How can a small helical protein hold on to a surface that mixes greasy side chains with polar groups? That was the problem posed by this site on an alpha/beta-hydrolase from the leotiomyceta fungi. Its helices offered mostly leucines and isoleucines, while its loops combined aromatic rings with serines, a histidine and exposed backbone. Covering hydrocarbon is generally favorable, but burying a polar group strips away its water, a cost that a hydrogen bond can repay.

Target sequence: MKWNSIIAPLSYSCLALAAGNGPYDASHSADPSLPKHTIYMPNTPPENITLPVLIWGNGACSANGTLFGNFLTNVASYGFMAIASGAPNGHGTTDVQLMKDALDWVKKKAGTAGTRYKNVDTTRLAVAGQSCGGLETYQMRDDPRVHYLGIFNSGFFDLGLIGGIIGMPDEGPETIEEVKKPVFYFLGGEEDIAYKNGMADYAALTGVPKWVGNFPVGHMGTYAQPEGGAFAVAAVNWLSWVLKEDSTKEKWFTGGGAQKAGWEEVDSEGLDGLLTY

Starting minibinder, 64 residues long: MTKDEKAAEERAKKLALLKKYKEEGDKEKLKQTIQEYQDYVDKDYDGFKAADHFSHLLYGIAFA

The predicted pose of the binder on its target:
């Protein structure tokens, strides 16, 4: 082992990267056994905590797994493993198969002694995505391994013939009737091009716990801000509540916390039994 | 005209073509037109901004 490698990497000009603001320094990487994805997790996974899983779909159907890097690194820094569709700086377009591949992979890798995945807990798993990734998230609605859905700046709409061309099924707004899992909607307000679709989906969704809020900055949200901005704060609170069962986060969603943080048009139904659903 | 204004003008042209080809059922022209706009915005924008412009095309098809 060479001691000089430790000293040299301390230079901010050489290796300084923006990291999350959570308790665990996090970064992204690619695993050779999952080459079409980007993994975000704590650099030194804590021995005494579990890491719940987020499967993430990018906006614009982008296969660049670092596109949402500021947002996902911040989520991971609160003790999560996030897997984005697309290799680091990848090219091309995604479809839902990449989410399914990530799920298959993490189920195989979680708990493997002697690896950084030994404390990953796939019984605590959510799928989420922005825009196109939100539509891909909806396609995971029937997978029994998925417990929660997060819809970011998205909602069903009729794609018609375009759907087949971009790898999407012909699933219009009526498809909301098939969603039987809790759904949280994080929308960008009236200037968000997905606003009407997301709000309509929220209104039509019945029989499951649901929440909606709007941070009024438009379709691209705050994801590109350092640490992912308001959307990262909301995602961390959501995932901490539902995947870590941190009940102190409930008040952020139902007790005025979101509104104090600048979220508008906040509404919910059925959240009393969210963790036992 | 700003870069964003030019992208919006190009998007309007592509949306008009997509409406036409959708009505005609011309899958090859639909695919080609979508790819042309994606190439247009990918040339001049970083990934996040390009994703924004492309998302506006996709949602514009839904409202057309």
């Amino acid at each position: 082992m060479k001691w000089n490698s430790i000293i040299a990497p301390l230079s901010y000009s050489c290796l300084a990267l923006a990291a999350g603001n959570g308790p665990y320094d996090a970064s992204h990487s690619a695993d050779p056994s999952l080459p079409k994805h980007t993994i975000y997790m704590p650099n030194t996974p804590p021995e005494n905590i579990t890491l719940p899983v987020l499967i993430w779909g990018n906006g614009a159907c982008s296969a660049n797994g670092t596109l949402f890097g500021n947002f996902l690194t911040n989520v991971a820094s609160y003790g999560f493993m996030a897997i984005a569709s697309g290799a680091p700086n990848g090219h091309g377009t995604t479809d839902v198969q990449l989410m399914k591949d990530a799920l298959d992979w993490v189920k195989k890798k979680a708990g493997t002694a002697g690896t950084r995945y030994k404390n990953v807990d796939t019984t605590r798993l959510a799928v989420a995505g922005q825009s196109c990734g939100g539509l891909e998230t909806y396609q995971m609605r029937d997978d029994p391994r998925v417990h929660y859905l997060g819809i970011f700046n998205s909602g069903f709409f009729d794609l018609g013939l375009i759907g087949g061309i971009i790898g999407m099924p012909d699933e219009g707004p009526e498809t909301i009737e098939e969603v039987k899992k809790p759904v949280f909607y994080f929308l960008g307000g009236e200037e968000d091009i997905a606003y009407k679709n997301g709000m309509a989906d929220y209104a039509a969704l019945t029989g499951v716990p649901k929440w909606v809020g709007n941070f009024p900055v438009g379709h691209m949200g705050t994801y590109a801000q350092p640490e992912g901005g308001a959307f990262a704060v909301a995602a961390v609170n959501w995932l901490s509540w539902v995947l870590k069962e941190d009940s102190t986060k409930e008040k952020w969603f139902t007790g005025g916390g979101a509104q104090k943080a600048g979220w508008e048009e906040v509404d919910s139904e059925g959240l009393d039994g969210l963790l036992t659903y | 005209m700003t870069k964003d204004e030019k992208a919006a003008e190009e998007r309007a042209k592509k949306l008009a073509l997509l409406k036409k080809y959708k009505e005609e059922g011309d899958k090859e022209k639909l695919k080609q037109t979508i790819q042309e706009y994606q190439d247009y915005v990918d040339k001049d924008y970083d990934g996040f901004k390009a994703a924004d412009h492309f998302s506006h095309l996709l949602y514009g098809i839904a409202f057309a």

All structures and binding outcomes here were computed, not measured.

In the starting design, binder helix 2 laid Leu30, Lys31 and Ile34 against a patch formed by target Leu161, Ile162 and Ile165. Binder helix 3 supplied the rest of the interface, with Phe48 near target Met220 and Tyr59 near target Phe157. Each candidate was made from the best design so far and ranked against it.

## Candidate 1: Lys22Leu and Phe48Tyr

Lys22Leu in helix 1 and Phe48Tyr in helix 3 left predicted affinity about the same. Binder Lys22 had grazed target Leu161, whereas the leucine rested on target Ile162. The tyrosine gained a hydrogen bond to the backbone of target Met220 but gave up contact with target Phe68. Neither mutation was kept.

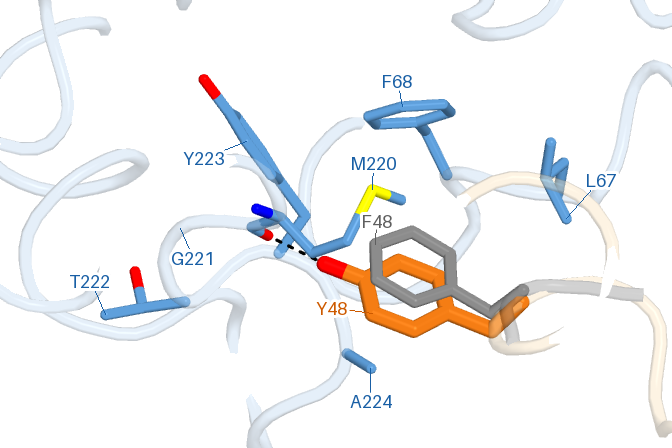
Phe48Tyr, with the old side chain gray, the new one orange, and target residues including Leu67, Phe68, Met220 and Tyr223 blue. Only one of the repeated predictions is pictured each time, with dashes for its possible hydrogen bonds; the text follows the consensus of the predictions, so the two can differ.

## Candidate 2: Phe48Trp

With Phe48Trp, the design was predicted to bind about as well as before. The larger ring met the same target residues as phenylalanine: Leu67, Phe68, Met220, Tyr223 and Ala224. This hydrophobic patch seemed to accept different aromatic rings without rewarding extra size, and binder Phe48 stayed.

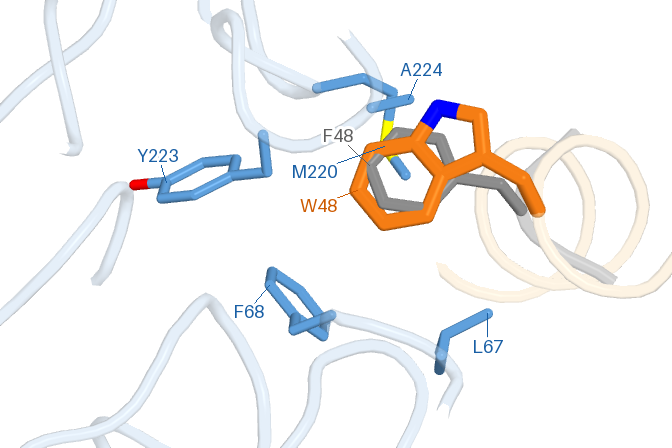
Phe48Trp among target Leu67, Phe68, Met220, Tyr223 and Ala224.

## Candidate 3: Ala51Leu and Asp52Met

Predicted affinity decreased with Ala51Leu and Asp52Met in helix 3. Binder Ala51 had lightly touched target Ala60, Leu67 and Met220, and binder Asp52 had leaned on that methionine. The mutant could not be placed reliably on the target, so there were no new contacts to explain the loss or implicate either mutation. Both were dropped.

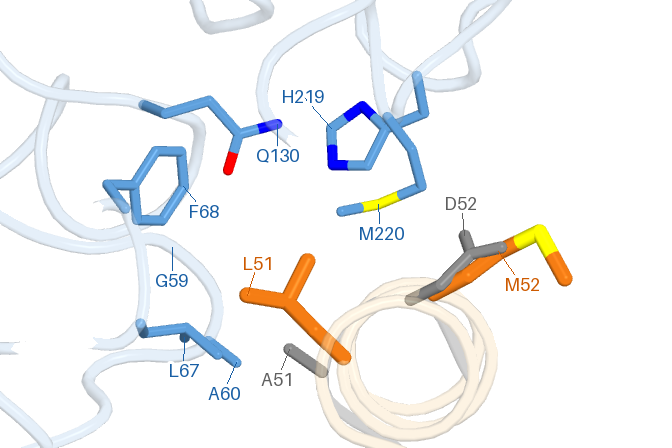
Ala51Leu and Asp52Met near target Ala60, Leu67, His219 and Met220.

## Candidate 4: Tyr59His

Tyr59His, in helix 3, made no appreciable difference to predicted affinity. Histidine retained the tyrosine's contacts with target Phe157 and Ile193 but no longer reached target Ala194. A smaller flat ring apparently sufficed in this setting, though it offered no gain, and tyrosine remained.

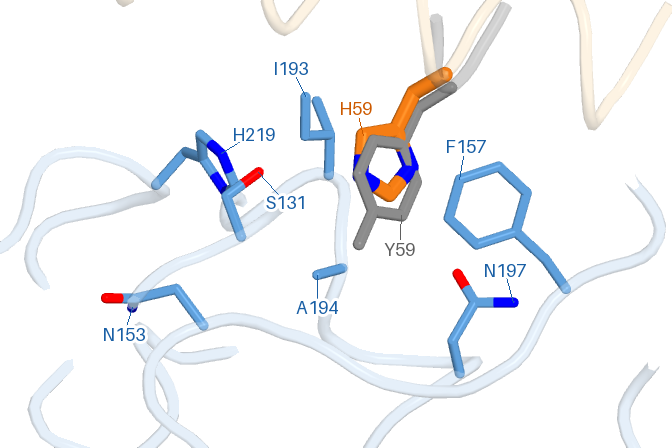
Tyr59His beside target Phe157, Ile193 and Ala194.

## Candidate 5: Leu30Val

Predicted affinity held steady with Leu30Val in helix 2. The shorter side chain lost target Leu161 while still touching target Ile162 and Ile165, which suggested that partial coverage of this greasy patch was enough. The starting design remained the best design so far.

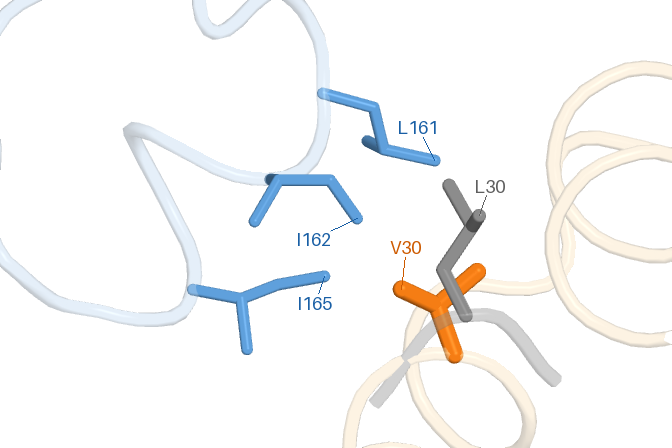
Leu30Val facing target Leu161, Ile162 and Ile165.

## Candidate 6: Ala62Phe

The candidate carrying Ala62Phe, near the end of helix 3, was predicted to bind neither better nor worse. Alanine had contacted target Phe157, and the ring extended to target Leu159 and Ile162 as well. More hydrophobic contact did not by itself make a better design, and the mutation was set aside.

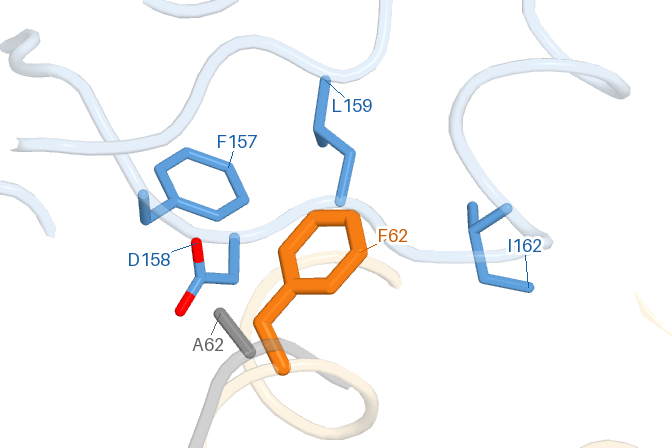
Ala62Phe with target Phe157, Asp158, Leu159 and Ile162.

## Candidate 7: Gln38Arg

Gln38Arg, in helix 2, increased predicted affinity. Glutamine had only brushed target Thr93, whereas arginine formed a hydrogen bond to the backbone of target Ala60, in a loop. Arginine is long and tipped with hydrogen bond donors, which probably suited it to reaching a backbone carbonyl. This became the best design so far.

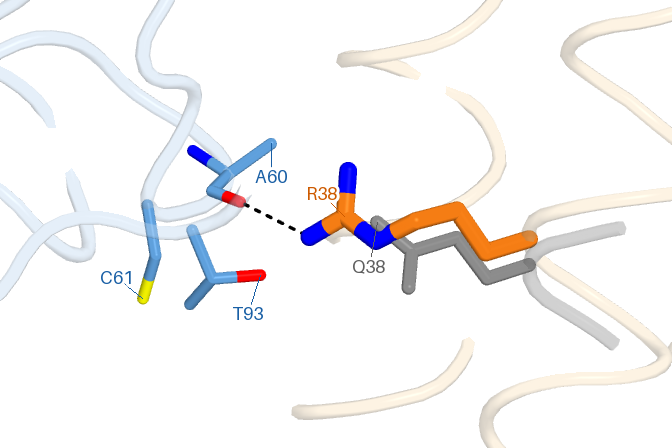
Gln38Arg near target Ala60, Cys61 and Thr93.

## Candidate 8: Ile61Thr

Adding Ile61Thr in helix 3 left predicted affinity essentially unchanged. Threonine is branched like isoleucine and retains a methyl group, which may be why it still sat against target Ile162. Elsewhere, binder Ile34 picked up contact with target Ile166. The mutation was not carried forward.

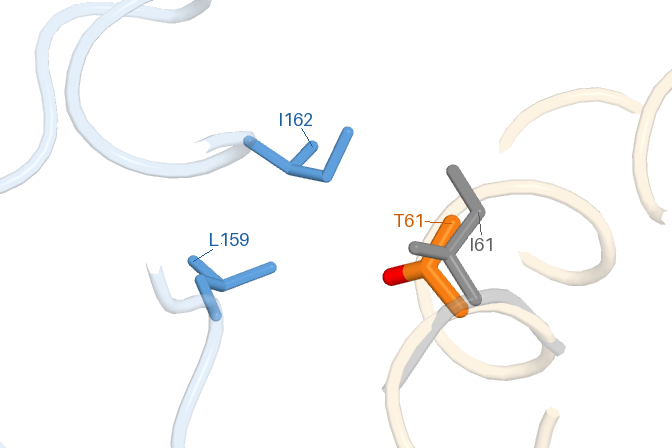
Ile61Thr beside target Leu159 and Ile162.

## Candidate 9: Gly25Phe and Arg38Lys

With Gly25Phe in a binder loop and Arg38Lys in helix 2, predicted affinity was far lower. The glycine had skimmed target Leu161, and the arginine had bonded to the backbone of target Ala60. No dependable arrangement of the new complex emerged. Lysine may have been a poor substitute for arginine, or the loop may have needed glycine's flexibility, but the effects could not be separated. Both mutations were discarded.

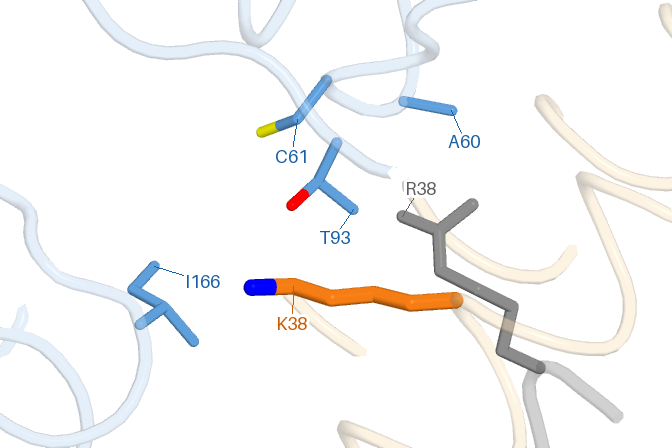
Arg38Lys with target Ala60, Cys61, Thr93 and Ile166.

## Candidate 10: Ala62Gln

Ala62Gln produced a large increase in predicted affinity. Glutamine preserved the contact with target Phe157 and added a hydrogen bond to target Asn197. Along helix 3, binder Ser55 also gained a hydrogen bond to the backbone of target Ala60, binder His56 met target His219, and binder Tyr59 met target Ser131.

Since phenylalanine here had brought no benefit, the likely advantage was a polar partner for the asparagine, perhaps helping to seat the whole helix. Gln62 joined Arg38 in the best design so far.

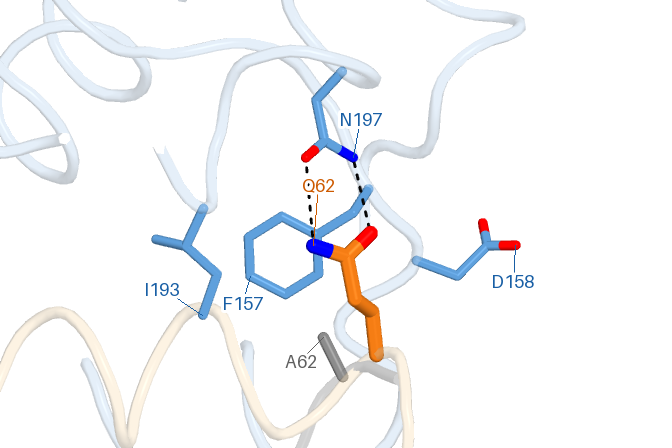
Ala62Gln among target Phe157, Asp158, Ile193 and Asn197.

## Candidate 11: Phe63Ser

The design with Phe63Ser, at the end of helix 3, was predicted to bind worse. Phenylalanine had covered target Ile193, while the small, polar serine found no lasting partner. Binder His56 and Tyr59 also lost their respective contacts with target His219 and Ser131, so the ring may have steadied its neighbors. Binder Phe63 was retained.

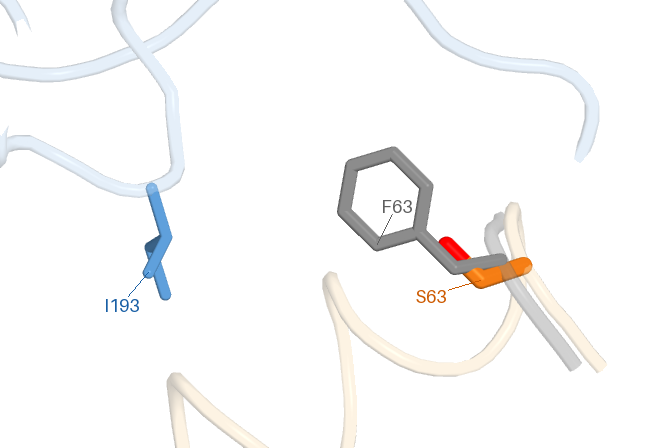
Phe63Ser next to target Ile193.

## Candidate 12: Leu30Tyr and Ile61Trp

Predicted affinity decreased sharply with Leu30Tyr in helix 2 and Ile61Trp in helix 3. The tyrosine lost target Leu161, kept target Ile162 and Ile165, and hydrogen bonded to the Ile162 backbone. The tryptophan made only glancing contacts where isoleucine had rested against target Ile162. A new hydrogen bond from binder Arg38 to target Thr93 did not compensate.

Both positions had tolerated smaller residues, so excess bulk at one or both was a plausible cause. The pair was rejected.

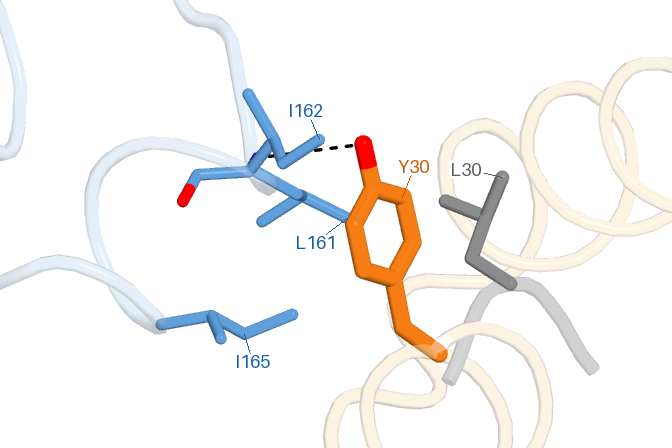
Leu30Tyr facing target Leu161, Ile162 and Ile165.

## Candidate 13: Tyr59Val

Tyr59Val gave a much lower predicted affinity. In the best design so far, the tyrosine lay among target Ser131, Phe157, Ile193, Ala194 and Asn197, hydrogen bonding to target Ser154 and the backbone of target Gly155. Valine kept only Phe157 and Ile193. Among other shifts, binder Ser55 lost its bond to target Ala60, and binder His56 parted from target His219.

Valine probably lacked the reach of a ring. Histidine had been tolerated, although in an earlier design where tyrosine made neither hydrogen bond. Tyrosine stayed.

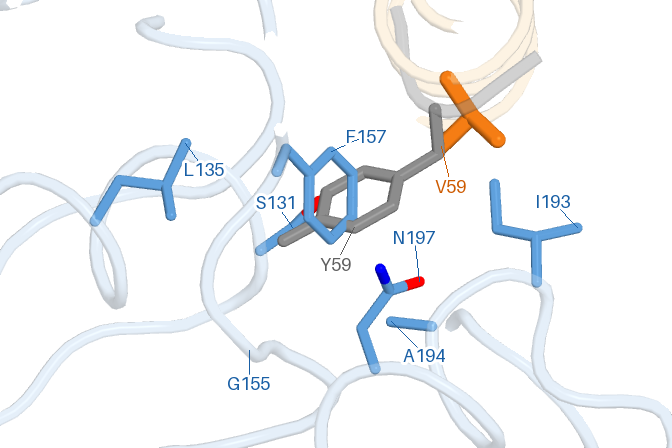
Tyr59Val amid target Ser131, Gly155, Phe157, Ile193 and Asn197.

## Candidate 14: Asp44Glu and Gly47Pro

Predicted affinity was higher with Asp44Glu in helix 2 and Gly47Pro in helix 3. Neither acidic side chain engaged the target consistently, and proline merely brushed target Asn64 and Leu67, where glycine had brushed the leucine. Binder Lys27 gained contact with target Ile165, while binder Ile34 lost target Ile162.

These contacts did not explain the gain. Proline might have stiffened the start of helix 3, but neither mutation was tested alone. Both entered the best design so far.

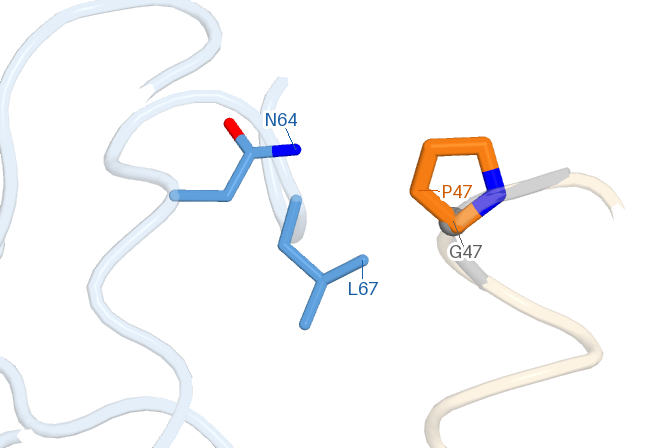
Gly47Pro near target Asn64 and Leu67.

## Candidate 15: Lys27Leu and Tyr59Val

Combining Lys27Leu in helix 2 with Tyr59Val lowered predicted affinity. Leucine added target Leu161 to the lysine's contact with target Ile165. Valine again forfeited the hydrogen bonds to target Ser154 and Gly155, along with much of the ring's packing. Its earlier result made it the likelier cause, and neither mutation was kept.

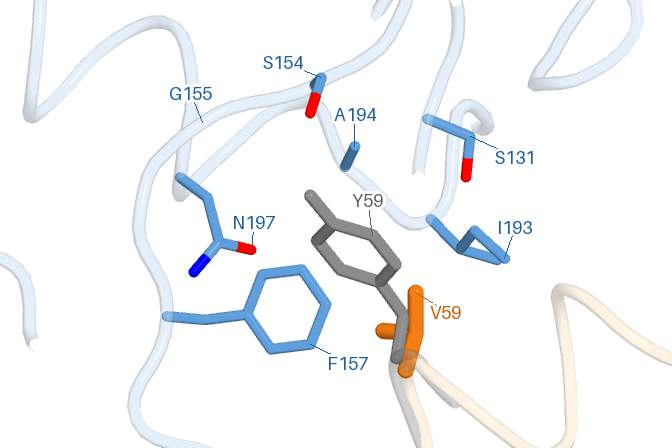
Tyr59Val with target Ser154, Gly155, Phe157 and Ile193.

## Candidate 16: Ser55Leu

With Ser55Leu in helix 3, the design was predicted to bind far worse. Leucine touched target Ala60, Ser131 and His219, but its side chain could not replace serine's hydrogen bond to the Ala60 backbone. Binder His56 and Tyr59 lost their contacts with target His219 and Ser131, and binder Lys27 left target Ile165. A bulky hydrocarbon in this polar spot may have displaced its neighbors, and serine was retained.

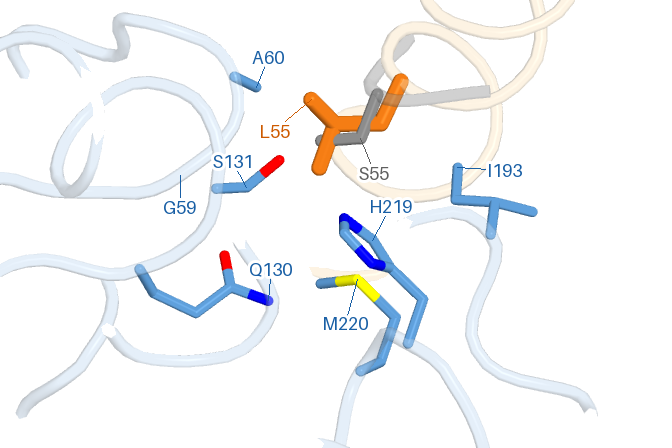
Ser55Leu among target Ala60, Ser131, His219 and Met220.

## What this target wants from a binder

The best design overall was candidate 14, carrying Gln38Arg, Asp44Glu, Gly47Pro and Ala62Gln. It was predicted to bind far better than the start.

Final sequence: MTKDEKAAEERAKKLALLKKYKEEGDKEKLKQTIQEYRDYVDKEYDPFKAADHFSHLLYGIQFA

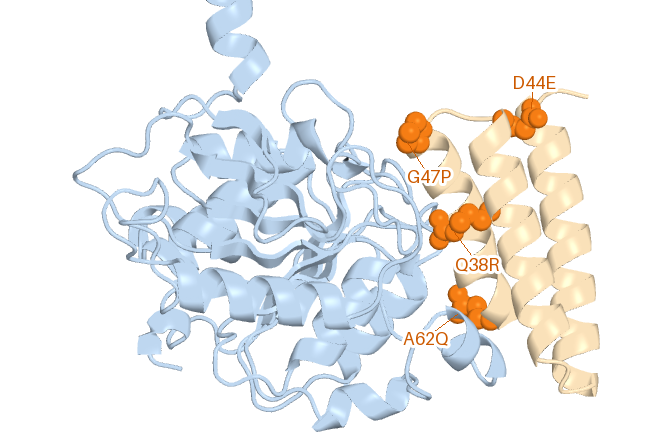
The final complex, with the target pale blue, the binder pale orange and side chains that differ from the start as orange spheres.

The predictions favored a hydrophobic interface with well-placed hydrogen bonds. On the binder, that meant arginine at 38 and a small, polar serine at 55 for the backbone of target Ala60, tyrosine at 59 for target Ser154 and Gly155, and glutamine at 62 for target Asn197. Binder Glu44 and Pro47 were favored as a pair.

For hydrophobic cover, the predictions preferred phenylalanine to serine at binder position 63, over target Ile193. They accepted phenylalanine or tryptophan at 48, and modestly sized side chains at 30 and 61 against target Ile162. They argued against shrinking 59 to valine, putting leucine at 55, or placing large rings at 30 and 61 together, and also against the pairs Ala51Leu with Asp52Met and Gly25Phe with Arg38Lys. Extra hydrophobic bulk alone did not raise predicted affinity, and the gains traceable to single mutations came with a polar side chain meeting a partner on the target.